Nanobody mutations against a bacterial PPC domain-containing protein

This site on a bacterial PPC domain-containing protein mixes lysines and acidic residues with histidines, leucines and aromatic rings. A binder has to cover the nonpolar surfaces while leaving the neighbouring charges either paired or in contact with water. The structures and outcomes described here are a model's predictions, plausible but never measured.

Target sequence: MIIKRINQNQFLLRIEPEEELFTALLNFAKKYKINSGFFYGIGASKKCLIGRYNEKKKDYDWFEIKKQMEIGSLIGNLTLKENHHYLHIHATLGDKSLKAISGHLKELIVFPTCEIMFFAFKNKVKREFDEITNLFLIN

Starting nanobody: EVQLVESGGGLVQPGGSLRLSCAASGGISSSDEVGWFRQAPGKEREFVAAIIALRGYTAYADSVKGRFTISADNSKNTAYLQMNSLKPEDTAVYYCAKDSERGYKDWGQGTLVTVSS

Numbering is sequential along each chain. Mutated residues are always the binder's, and the partners they touch are the target's. Each round started from the best design so far, the baseline.

The first round made p.Arg55Tyr in CDR2. The arginine formed a salt bridge with target Glu20, lay against Phe22, Thr23 and Leu26, and hydrogen-bonded to the Lys106 backbone. If tested, the variant would be expected to come out ahead of the starting design, and it became the baseline. Tyrosine kept the Lys106 bond, covered Glu20, Phe22 and Leu26, and made a backbone hydrogen bond to Thr23. A ring with a polar tip apparently suited this partly hydrophobic patch well enough to outweigh the lost salt bridge.

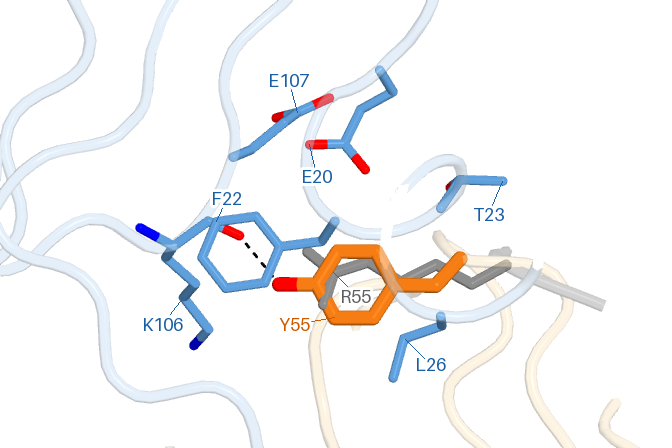
The p.Arg55Tyr site, with the old side chain gray, the new one orange, and target residues including Glu20, Phe22 and Leu26 blue. These views use one predicted model apiece and draw its polar contacts as dashes; the text goes by what most predictions agree on, which may be fewer bonds.

Next, p.Ala50Ser changed a CDR2 methyl group resting on target His84. With serine in place, predicted binding was far weaker than for the baseline. No reliable complex emerged, perhaps because a hydroxyl was poorly accommodated against the histidine.

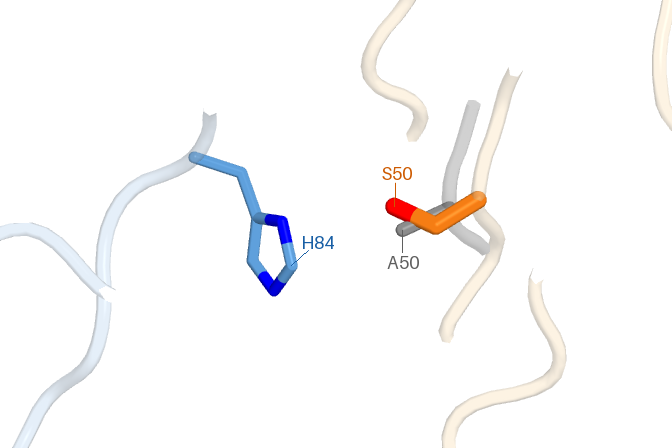
The p.Ala50Ser site beside target His84.

The mutation p.Leu54Phe enlarged a CDR2 side chain lying against target Glu107. It was predicted to impair binding severely. The model could not settle on a pose, and the rigid ring may have been hard to fit there.

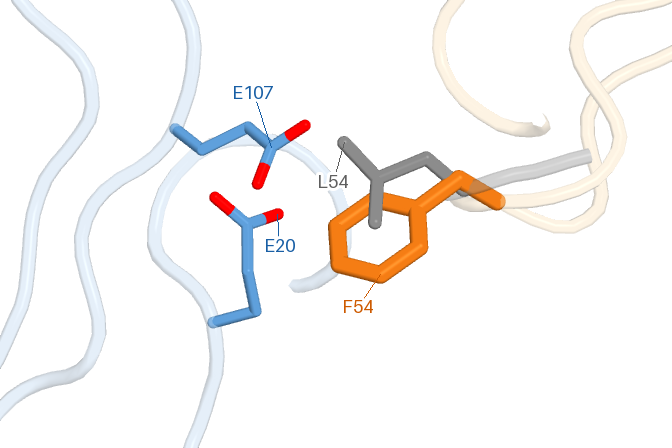
The p.Leu54Phe site with target Glu20 and Glu107.

In CDR3, p.Gly103Asn added a side chain where glycine grazed target Phe129, Asn134 and Phe136. Relative to the baseline, this made a roughly equivalent predicted binder, so glycine stayed. Asparagine sat against both phenylalanines while binder Phe47 lost contact with target Asn83, with no evident net benefit.

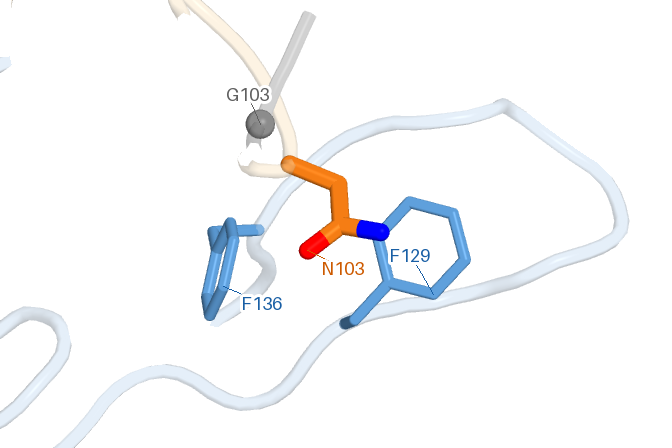
The p.Gly103Asn site with target Phe129 and Phe136.

The pair p.Tyr104Ser/p.Lys105Phe replaced CDR3 residues touching target Phe136 and Asn134, respectively. In a test, it would be expected to fall far behind the baseline. Its placement was uncertain. Losing the aromatic contact could have mattered, but the two mutations were not separated.

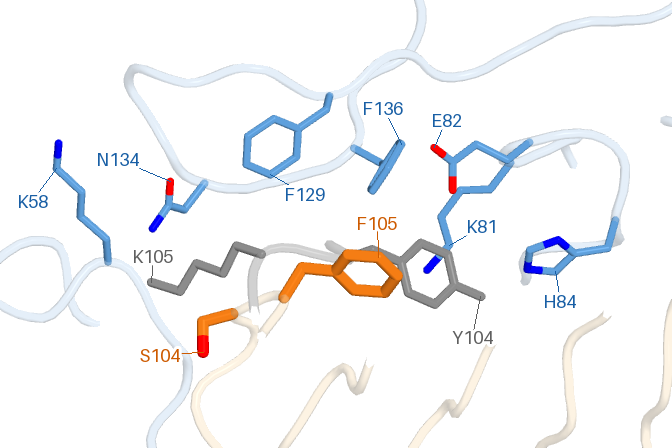
The p.Tyr104Ser/p.Lys105Phe variant laid onto the earlier pose, near target Lys81, Asn134 and Phe136.

Then came p.Ser31Arg/p.Asp32Lys/p.Asp99Gln. In CDR1, Ser31 brushed target Lys106 and Asp32 had no steady partner, while Asp99 in CDR3 formed a salt bridge with Lys81. With these mutations, modelled binding was much weaker than for the baseline. No dependable pose formed, plausibly because the binder had become more positive opposite two lysines.

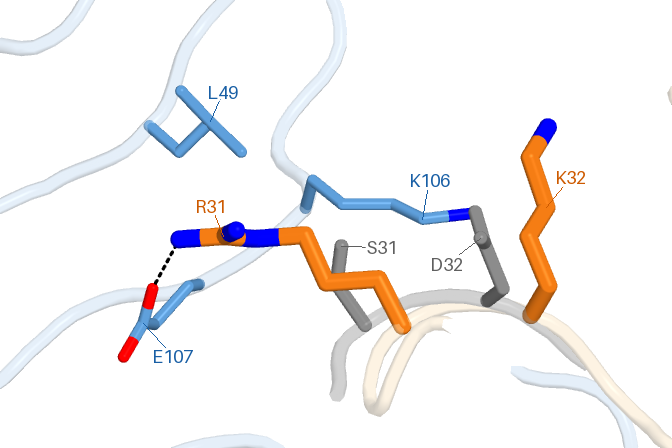
The p.Ser31Arg/p.Asp32Lys sites with target Leu49, Lys106 and Glu107.

In p.Tyr57Ile/p.Ser100Tyr/p.Lys105Thr, the outgoing CDR2 tyrosine lay against target Leu26, Lys30, His84 and His85, hydrogen-bonding to both the backbone and side chain of His85. Ser100 skimmed Asp59, and Lys105 touched Asn134. By the model's account, the combination probably damaged binding badly. It gave no convincing complex, and the well-connected tyrosine was the natural suspect among the three.

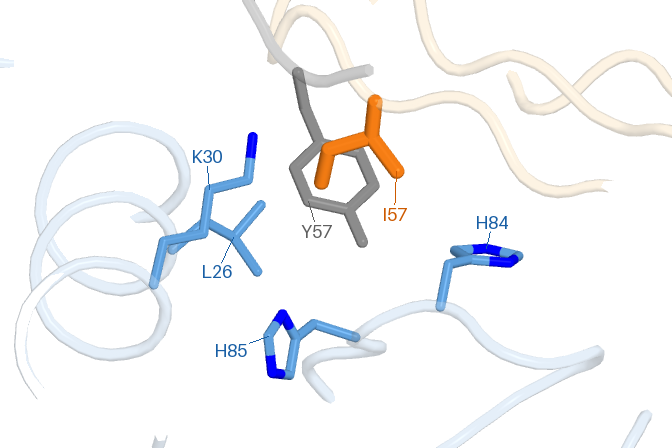
The p.Tyr57Ile site with target Leu26, Lys30, His84 and His85.

The set p.Ser31Ile/p.Leu54Phe/p.Tyr104Asp altered a light contact with target Lys106 and firmer ones with Glu107 and Phe136. Relative to the baseline, it made a far poorer predicted binder, without a settled pose. Since p.Leu54Phe had been damaging alone, this said little about its companions.

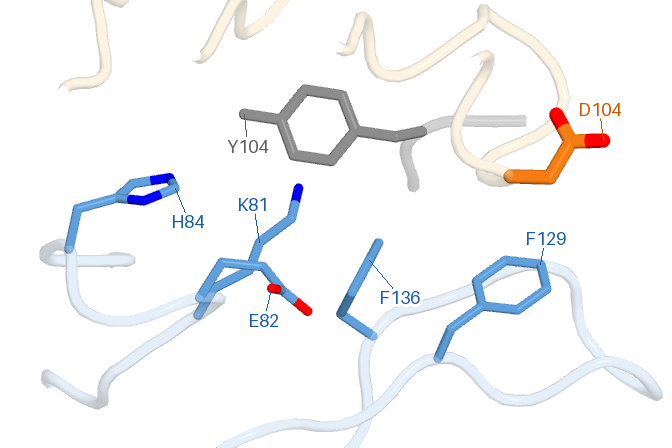
The p.Tyr104Asp site with target Lys81, Glu82 and Phe136.

Another round, p.Leu54Arg/p.Ser100Gly/p.Tyr104His, changed residues meeting target Glu107, Asp59 (lightly) and Phe136. If tested, it would be expected to finish about level with the baseline, and it was not kept. Arg54 made a salt bridge with Glu107, Gly100 had no steady partner, and the new histidine met Phe129 and Asn134. Binder Arg102 lost its salt bridge to Asp59 and binder Glu101 its contact with Tyr60, so gains and losses may have cancelled.

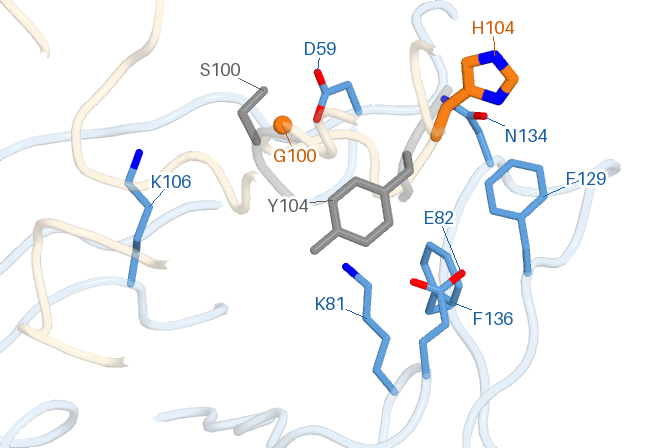
The p.Ser100Gly/p.Tyr104His sites with target Asp59, Phe129, Asn134 and Phe136.

The single mutation p.Tyr57Asp put a carboxylate in place of the ring spanning target Leu26, Lys30, His84 and His85. With aspartate there, predicted binding was far weaker than for the baseline. No clear complex formed, presumably because a short, charged side chain could not cover the same surface.

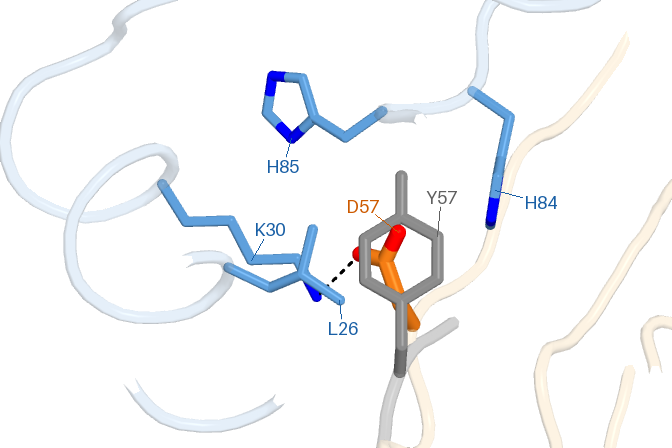
The p.Tyr57Asp site with target Leu26, Lys30, His84 and His85.

The CDR3 pair p.Arg102Gly/p.Lys105Arg replaced an arginine salt-bridged to target Asp59 and the lysine beside Asn134. It was predicted to improve binding, and became the baseline. Gly102 only skimmed the surface around Asp59 and Leu135. Arg105 reached Phe136, though close to the like charge of Lys81, and binder Glu101 gained contacts with target His104 and Lys106. Glycine may have let the loop settle better, but neither mutation was tried alone.

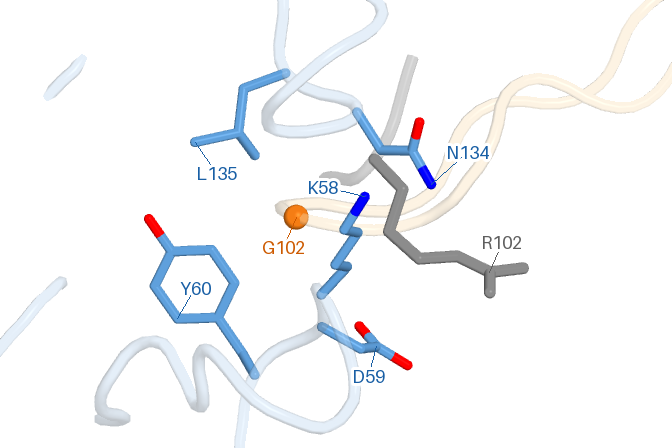
The p.Arg102Gly site with target Asp59, Tyr60 and Leu135.

In p.Tyr55Phe/p.Gly103Ala, the tyrosine had covered target Glu20, Phe22 and Leu26 and bonded to the Lys106 backbone, while the glycine grazed Asn134. Relative to the baseline, the pair made a much poorer predicted binder. Phe55 kept the packing but lacked that hydrogen bond, and Ala103 rested on Asn134. The missing hydroxyl may have contributed, but contacts were gained elsewhere, leaving the size of the drop unexplained.

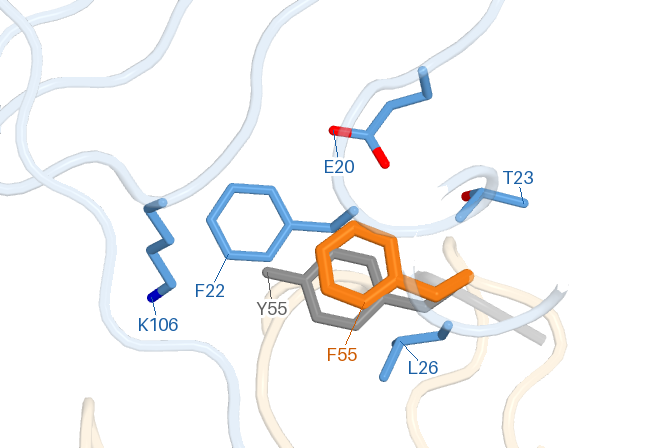
The p.Tyr55Phe site with target Glu20, Phe22, Leu26 and Lys106.

Next, p.Tyr57Ser exchanged the tyrosine bonded to target His85 for a smaller hydroxyl-bearing residue. If tested, it would be expected to trail the baseline by a long way. The model found no reliable placement, which suggested that a hydroxyl was insufficient without the ring's reach and packing.

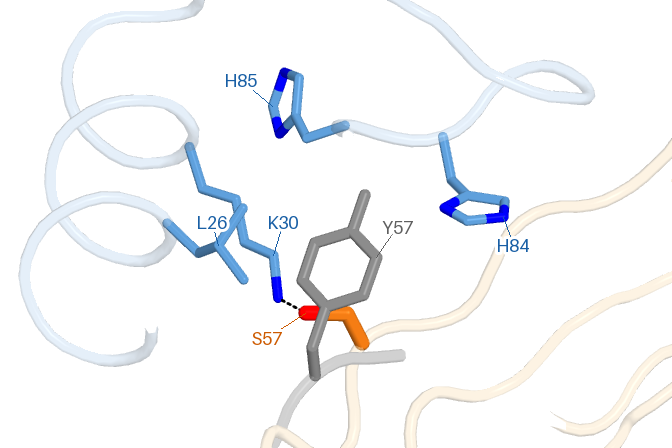
The p.Tyr57Ser site with target Leu26, Lys30, His84 and His85.

The mutation p.Tyr55Ala removed the ring from target Glu20, Phe22 and Leu26, along with its bond to Lys106. With alanine in place, computed binding was weaker than for the baseline. Ala55 touched only Thr23, and the pose shifted. New bonds from binder Ser31, Asp32 and Gly102 to target Glu107, Lys106 and Phe136, respectively, may have partly compensated.

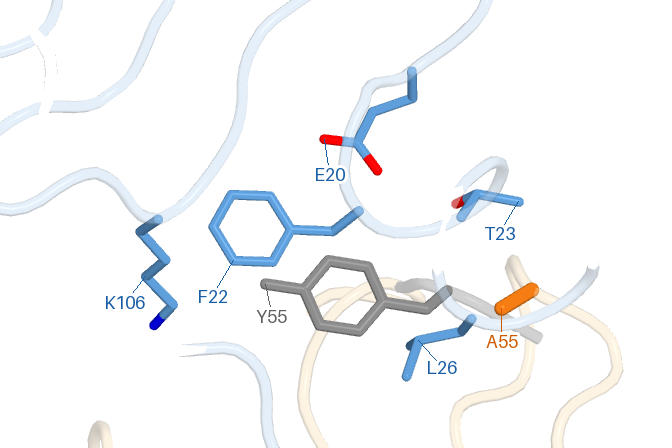
The p.Tyr55Ala site with target Glu20, Phe22, Thr23 and Leu26.

Then p.Tyr55Leu/p.Thr58Leu/p.Gly102Ile changed that same tyrosine, a CDR2 threonine whose backbone bonded to target Lys30, and the glycine skimming Asp59 and Leu135. This was predicted to impair binding greatly. No stable pose appeared. Losing the tyrosine or crowding CDR3 could have been responsible, but the effects were not separable.

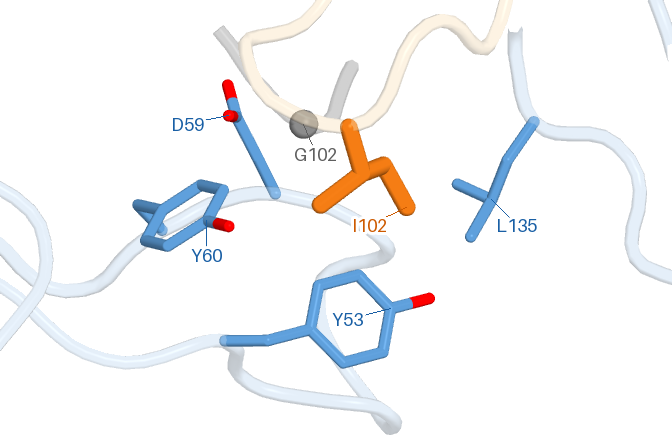
The p.Gly102Ile site with target Tyr53, Asp59, Tyr60 and Leu135.

The set p.Ser29Phe/p.Leu54Ala/p.Glu101Gly involved all three CDRs. Ser29 had no steady partner, Leu54 lay against target Glu107, and Glu101 touched target Trp62, Tyr86 and Lys106 and hydrogen-bonded to His104. Relative to the baseline, this made a better predicted binder, and it was carried forward. In a shifted pose, Phe29 covered Leu49, Trp62 and Lys106, while Ala54 and Gly101 made only glancing contacts. Binder Ser31 bonded to Glu107, and Asp32 paired with Lys106. A ring may have suited the surface around Trp62 better than a carboxylate, though no mutation was isolated.

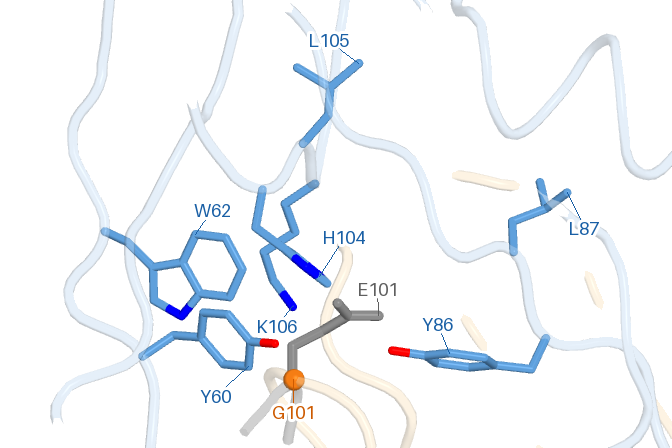
The p.Glu101Gly site with target Trp62, Tyr86, His104 and Lys106.

In p.Phe29Leu/p.Thr58Gln/p.Asp99Tyr, the outgoing residues were that new phenylalanine, the threonine bonded to target Lys30, and the aspartate paired with Lys81. In a test, the variant would be expected to beat the baseline, and it was kept. Leu29 retained the Trp62 contact and Gln58 the backbone bond. Tyr99 lay against Lys81, Tyr86 and Phe136, while binder Tyr104 gained a hydrogen bond to Lys81. Broader packing and a new partner for the lysine plausibly repaid the lost salt bridge, but the credit belonged to the set.

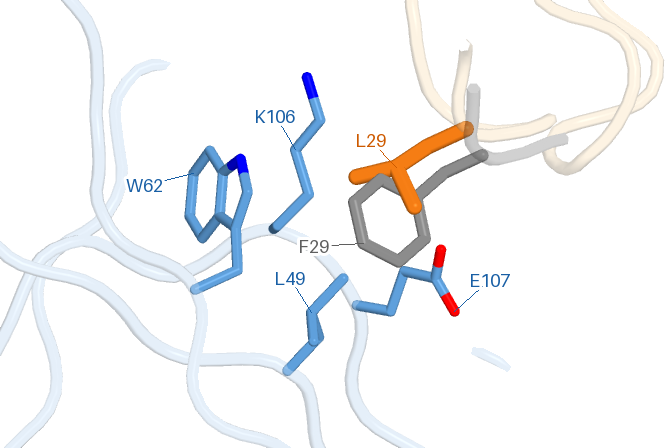
The p.Phe29Leu site with target Leu49, Trp62 and Lys106.

That design was the best overall, predicted to bind far better than the start and with a confidently modelled interface. It carried p.Ser29Leu/p.Leu54Ala/p.Arg55Tyr/p.Thr58Gln/p.Asp99Tyr/p.Glu101Gly/p.Arg102Gly/p.Lys105Arg.

Final nanobody: EVQLVESGGGLVQPGGSLRLSCAASGGILSSDEVGWFRQAPGKEREFVAAIIAAYGYQAYADSVKGRFTISADNSKNTAYLQMNSLKPEDTAVYYCAKYSGGGYRDWGQGTLVTVSS

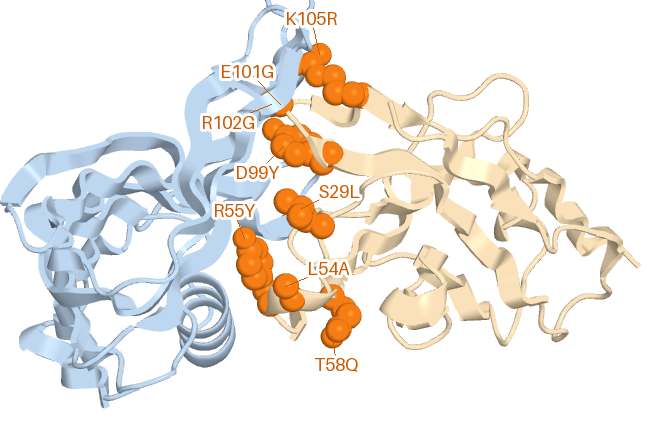
The final complex, with the target pale blue, the binder pale orange, and side chains that differ from the start as orange spheres.

The predictions favored a binder anchored by two CDR2 tyrosines, each supplying both packing and hydrogen bonding: Tyr55 over target Phe22 and Leu26, and Tyr57 against His84 and His85. Alanine was preferred to serine at position 50, facing target His84. Binder Glu33, Phe37 and Phe47 held target Lys81, Glu82 and His84 but were never varied. On the weaker evidence of combined mutations, the model also favored a hydrophobic residue at 29 against target Trp62, tyrosines at 99 and 104 around Lys81 and Phe136, and glycines at 101 and 102, whose backbones bonded to Asp59 and Phe136. The changes to avoid were replacing either CDR2 tyrosine, putting phenylalanine at 54 and, less certainly, placing positive charges at 31 and 32 opposite target Lys106 or a small polar residue at 104.